# Binder design against an HPt domain-containing protein

The target is an HPt domain-containing protein from Telmatospirillum.

Target sequence: MSDKDSVEAAPSVEIDGERHFLVDQERLAILSEALGESKLTELTLTARQSILESAGELRANWQTGDVHAAGRSAHRLVGVAANFGWPALAAVARVIERACHDGTDGRQHAPQFEEILAASLAALSISPAG

Starting binder, the first reference: SIFDLEFKSDEDLVKAVIEAIKKGDPEDFDKLLDAVIDYAKKNPSEAVKEALVEILEQILKYFNQ

Here is the predicted structure of the unmutated complex.
Amino acid sequence: MSDKDSVEAAPSVEIDGERHFLVDQERLAILSEALGESKLTELTLTARQSILESAGELRANWQTGDVHAAGRSAHRLVGVAANFGWPALAAVARVIERACHDGTDGRQHAPQFEEILAASLAALSISPAG
Amino acid sequence: SIFDLEFKSDEDLVKAVIEAIKKGDPEDFDKLLDAVIDYAKKNPSEAVKEALVEILEQILKYFNQ
């Protein structure tokens, strides 16, 4: 099943004029071969929890308007998402981080962030039917 | 190659990983991980697996506190 499904186009979104996959399937396939499926799953679950915690912090920082804290939460989201194979999530988090460097908390991007976050995590959770 | 991050041996790769972890700069982790992944595609080994695990664990530790 997963072998057959690997030939279909992966879902992607456009952010700031550039296309980003929700899940970097090529990267995850290489990591799975190198680490073994069990170890990759363990690390990915930890990365998922880190992303959920940082997203919660970002939402709280938007409620208080704490620009510096929002920037730190966005920075954490960028780092974990990019390395663990969620490039679209990393891209929208980078937009928010840039806004924070420019002196706002980036909350105008919250609707896009929430859509991409939900889609990104859902896209990975459909993989276990291997 | 534009980058001189291509490794010539498992030992070369392991040294680079140790140096990056010692510096603790997350920008270095991104670039190094990409290079290690590229190397692992062609040169699977236990040393490469251990380096990948270590880099990924350091990324999580750095961003999770």

All structures and binding changes here are computed predictions, not measurements.

## Trial 1

Problem: What does L56M+N64S do in the binder's third helix?

Solution: The pair is predicted to improve binding and becomes the reference. M56 keeps leucine's contacts with target L43 and F84 and adds L31, while S64 gives up a hydrogen bond to target S50. Binder I59 also gains target F84, and binder K49 hydrogen-bonds to target L35's backbone. Flexible methionine may fit this hydrophobic patch better, but neither replacement is tested alone.

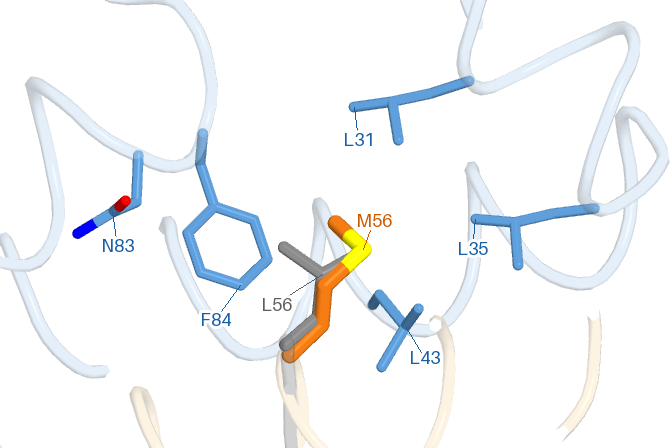
L56M near target L31, L43 and F84, with the old side chain gray, the new one orange and target residues blue. Here and below, any dashes link polar atoms that lie close in one sampled model; the discussion ignores those that don't recur across predictions.

## Trial 2

Problem: Does removing a third-helix charge with E57N matter?

Solution: The replacement is predicted to be tolerated, and the reference stays. E57 forms a salt bridge with target K39 in the starting design, but by now only grazes K39 and L43. N57 still skims L43, so apparently little is lost.

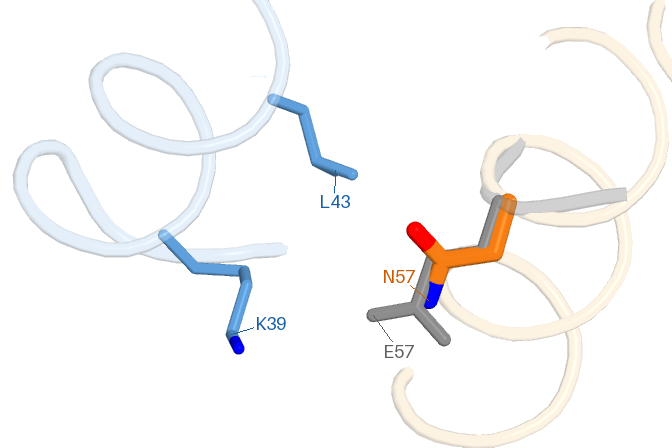
E57N beside target K39 and L43.

## Trial 3

Problem: How does D34N+I37V+V53I fare across the second and third helices?

Solution: It underperforms in silico and is dropped. N34 trades a salt bridge with target R27 for a hydrogen bond, and the shorter V37 loses target R27 and L31, keeping I30. Binder D30 also loses its hydrogen bond to target N83. These losses plausibly outweigh I53's added contact with target L35.

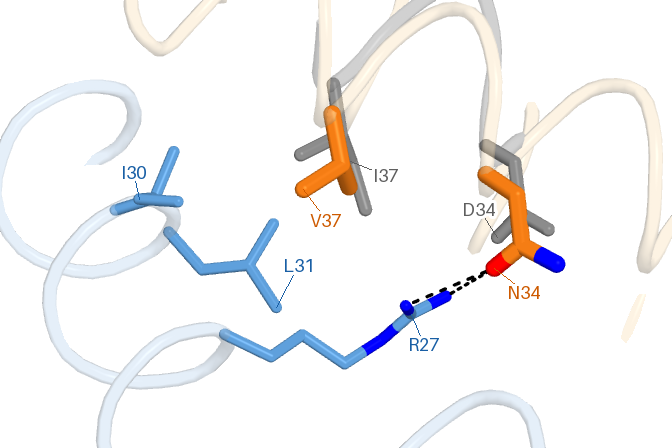
I37V and D34N with target R27, I30 and L31.

## Trial 4

Problem: What follows from I59H in the third helix?

Solution: The variant is a far poorer predicted binder and is discarded. I59 rests against target N83 and F84. Histidine hydrogen-bonds to N83 and reaches target G79, but leaves F84. A polar ring seems a poor substitute for hydrophobic contact here.

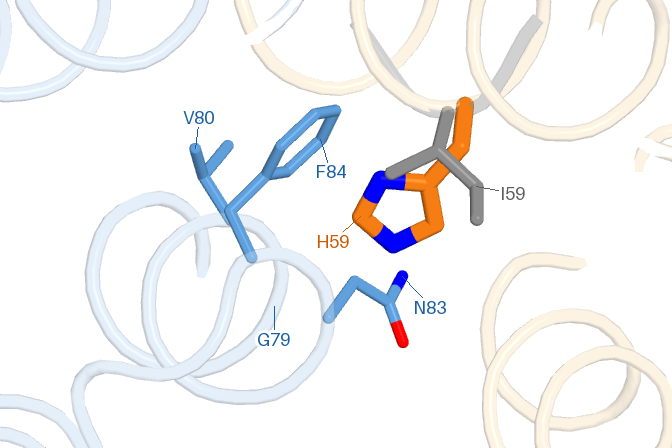
I59H among target G79, V80, N83 and F84.

## Trial 5

Problem: How does the second helix respond to I37M?

Solution: Predicted binding is essentially unchanged, so the reference stands. Methionine covers target R27, I30 and L31 just as isoleucine does, suggesting that either hydrophobic shape can serve.

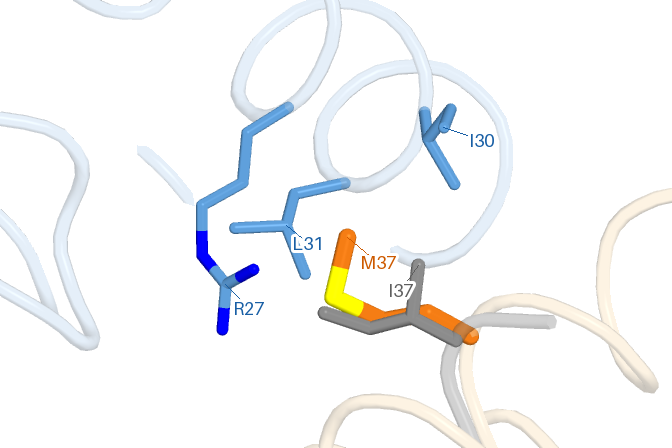
I37M against target R27, I30 and L31.

## Trial 6

Problem: What happens with I59M?

Solution: It is predicted to impair binding severely and is not kept. Like histidine, methionine retains target N83 but loses F84, and binder I37 also slips off target R27. Hydrophobicity alone appears insufficient at position 59; isoleucine's branched shape probably matters.

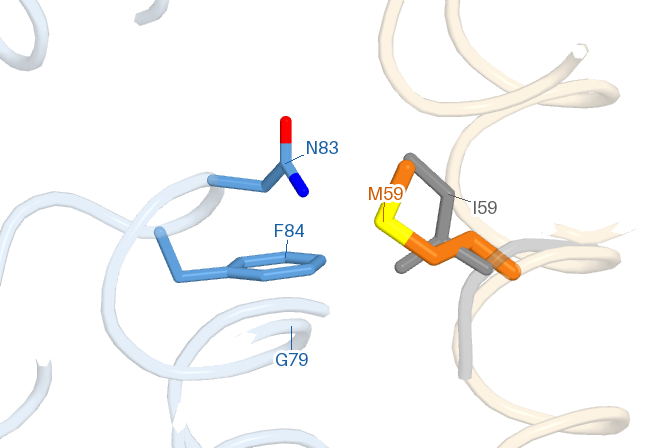
I59M near target G79, N83 and F84.

## Trial 7

Problem: What is the effect of introducing polar side chains with I37E+L60Q?

Solution: The pair is predicted to be highly damaging and is dropped. E37 forms a salt bridge with target R27, but loses L31 and approaches the like-charged target D24. Q60 leaves leucine's site on target T46, A47 and F84, instead touching L43 and hydrogen-bonding to K39. The binder shifts as a whole, and its new polar bonds seemingly cannot make up for the lost hydrophobic packing.

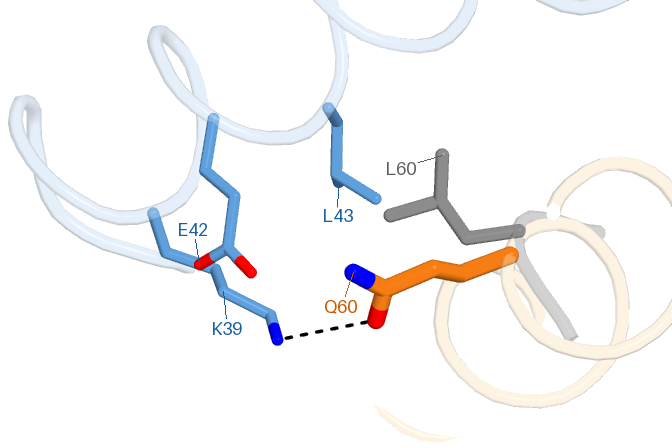
L60Q near target K39, E42 and L43, with the old binder laid onto the new pose.

## Trial 8

Problem: How does an aromatic ring from L52F affect the third helix's fit?

Solution: The variant underperforms badly in silico, leaving the reference in place. F52 adds target A34 to leucine's partners, L31 and L35. However, binder D30 and K49 lose their hydrogen bonds to the target, and binder K41 leaves target I30. The ring may wedge the surfaces apart.

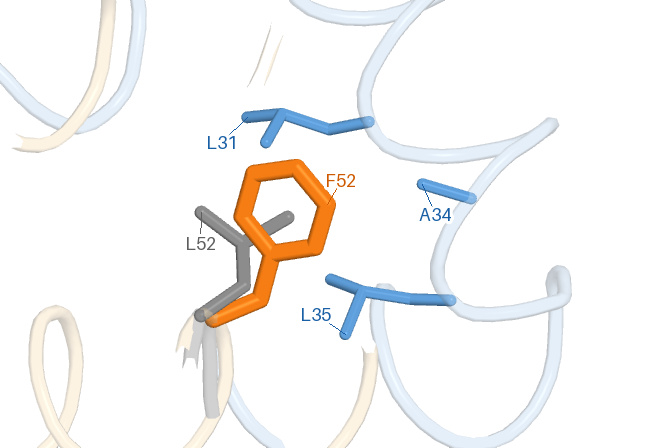
L52F beside target L31, A34 and L35.

## Trial 9

Problem: What comes of F63A, near the binder's C-terminus?

Solution: It yields a better predicted binder, which becomes the reference. F63 lies against target R76, G79 and V80, whereas alanine only brushes S50, R76 and V80. Lost contact does not itself explain a gain; perhaps the ring is too bulky for this site.

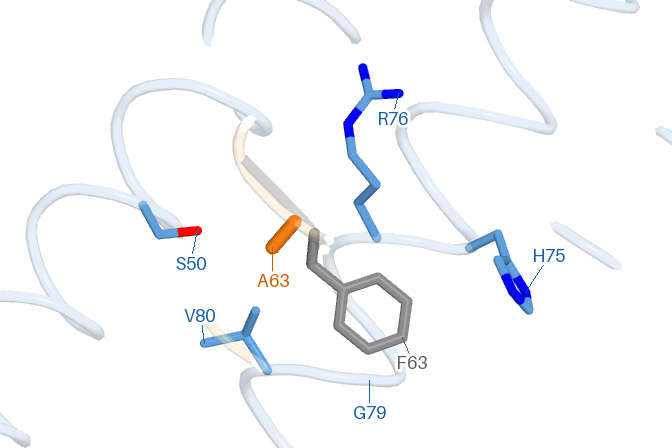
F63A with target S50, H75, R76, G79 and V80.

## Trial 10

Problem: Does D12E in the first helix make a difference?

Solution: It is predicted to be neutral and is not adopted. The charge is preserved, and neither side chain makes lasting contact with the target.

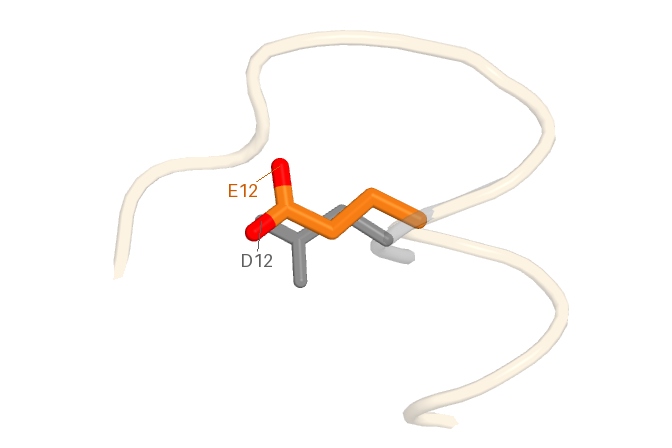
D12E, with no target residue close enough to draw.

## Trial 11

Problem: What does V53I do on its own?

Solution: The replacement is predicted to be tolerated, and the reference is unchanged. Isoleucine keeps valine's contact with target K39 and adds L35, without evident benefit. This suggests that the setback in trial 3 stems from D34N, I37V or both.

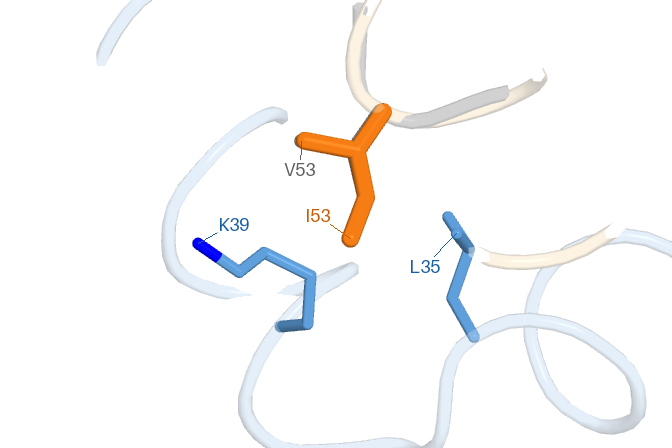
V53I next to target L35 and K39.

## Trial 12

Problem: How does A63Y compare with the reference?

Solution: Tyrosine is predicted to impair binding, so alanine stays. The ring restores contact with target R76, G79 and V80, while binder M56 loses a contact with target L35. Both aromatics trail alanine, supporting the inference that bulk is unwelcome here.

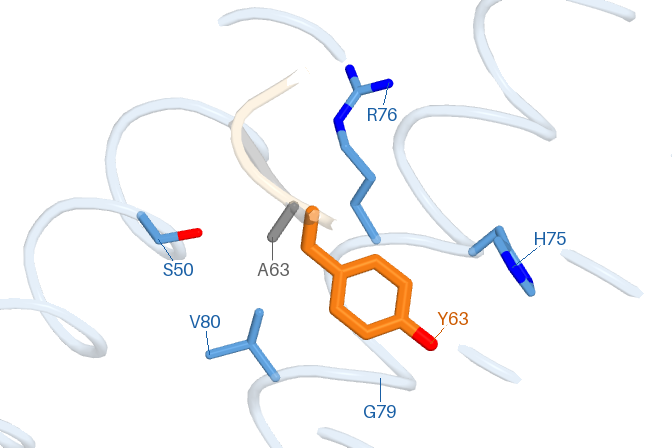
A63Y with target S50, H75, R76, G79 and V80.

## Trial 13

Problem: What happens when V53N makes position 53 polar?

Solution: The variant performs about equally in silico and is not retained. Asparagine meets target K39 as valine does, so this position seems permissive. Binder M56 again loses target L35, this time without apparent cost.

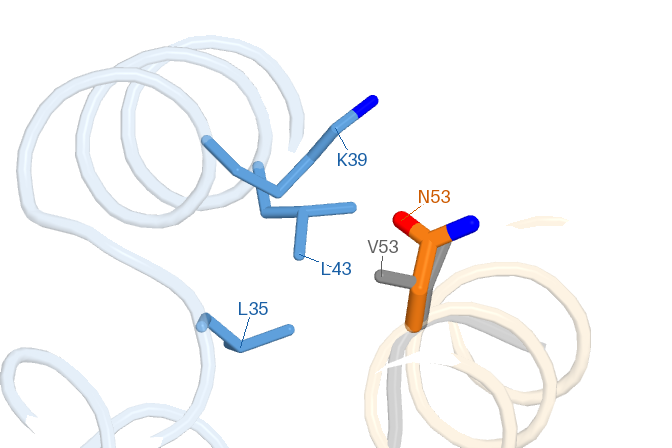
V53N near target L35, K39 and L43.

## Trial 14

Problem: What does L13V+D30G+V53I do, with a replacement in each helix?

Solution: The combination is predicted to be advantageous and becomes the reference. V13, like L13, has no persistent target contact. G30 gives up aspartate's hydrogen bond to target N83, and I53 adds target L35. Since V53I alone is neutral, the gain probably involves L13V, D30G or their interplay with it, but the contacts do not reveal how.

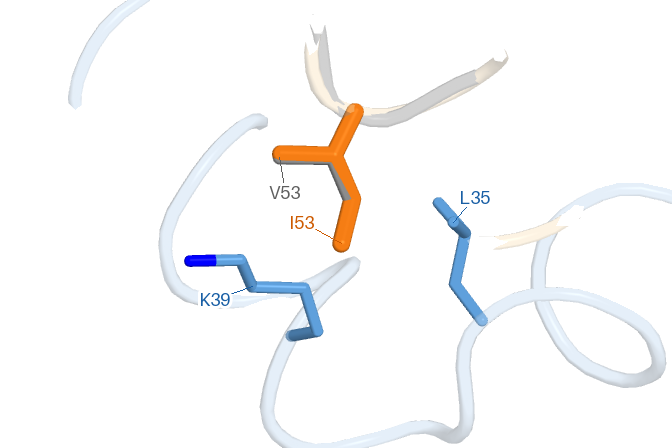
V53I alongside target L35 and K39.

## Trial 15

Problem: How does L33F fare in the second helix?

Solution: Predicted binding stays about level, and the reference holds. Phenylalanine keeps leucine's contact with target N83 and extends to R27 and L31, while binder Q65 gains a backbone hydrogen bond to target R76. There seems to be room for a ring, but no reward.

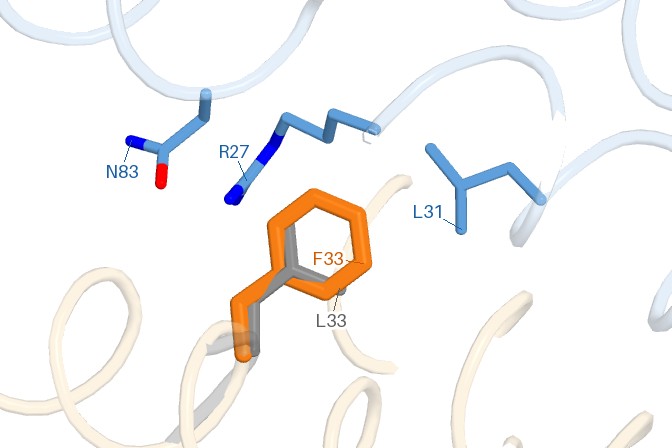
L33F among target R27, L31 and N83.

## Trial 16

Problem: What results from F7L+P26G, in a loop and the second helix respectively?

Solution: The pair is predicted to be tolerated but is not carried forward. Neither position consistently touches the target before or after, which fits the lack of effect.

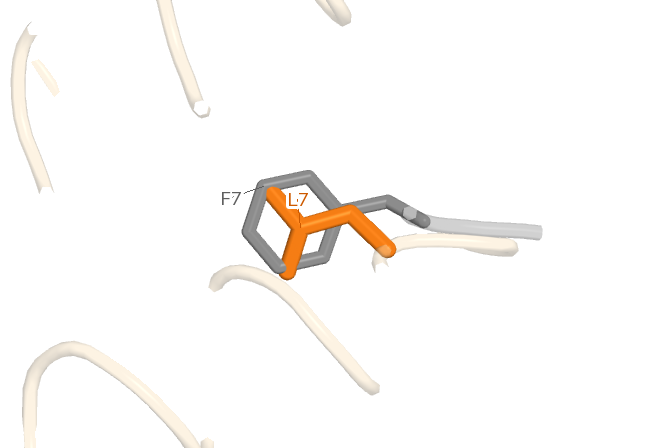
F7L, with no target residue near enough to draw.

## Trial 17

Problem: What happens with the two tyrosines of D34Y+L60Y?

Solution: The variant is a much poorer predicted binder and is set aside. In the reference, D34 forms a salt bridge with target R27, and L60 nestles against target T46, A47 and F84. The variant cannot be placed reliably on the target, so its contacts are unknown. Lost charge pairing, crowding or both could be responsible.

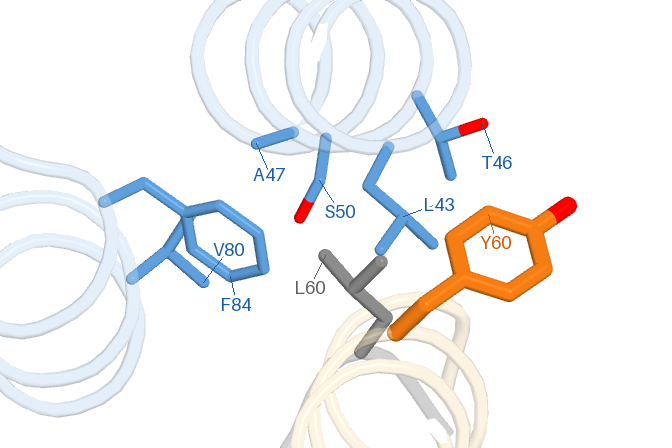
L60Y with target L43, T46, A47, S50, V80 and F84.

## What this target wants

The best design comes from trial 14 and carries L13V+D30G+V53I+L56M+F63A+N64S. It far outperforms the start in silico, with a confidently predicted interface.

Final sequence: SIFDLEFKSDEDVVKAVIEAIKKGDPEDFGKLLDAVIDYAKKNPSEAVKEALIEIMEQILKYASQ

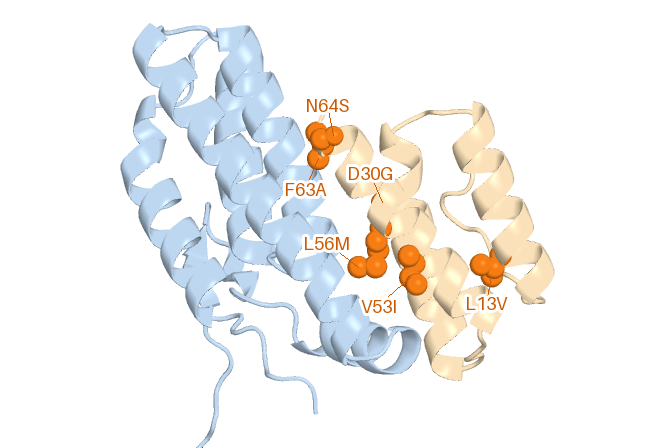
The final complex, with the target pale blue, the binder pale orange and side chains that differ from the start as orange spheres.

The predictions favor aliphatic side chains on the binder's third helix: L52 against target L31 and L35, M56 against L31, L35, L43 and F84, I59 against N83 and F84, and L60 against T46, A47 and F84. On the second helix, they favor isoleucine or methionine at 37, covering target R27, I30 and L31, and an acidic D34 paired with R27. The evidence for D34, M56 and L60 comes only from combined replacements.

Around this core, binder E27 hydrogen-bonds to target H75, binder K49 bonds to target L35's backbone, and binder K41 leans on target I30. Binder positions 33, 53 and 57 accept the alternatives tried, and the hydrogen bonds from 30 and 64 appear dispensable.

The predictions favor small alanine at binder position 63. They argue against aromatic rings at 52 and 63, against histidine or methionine at 59 and, less certainly, against polar replacements at 37 and 60, even where these add contacts.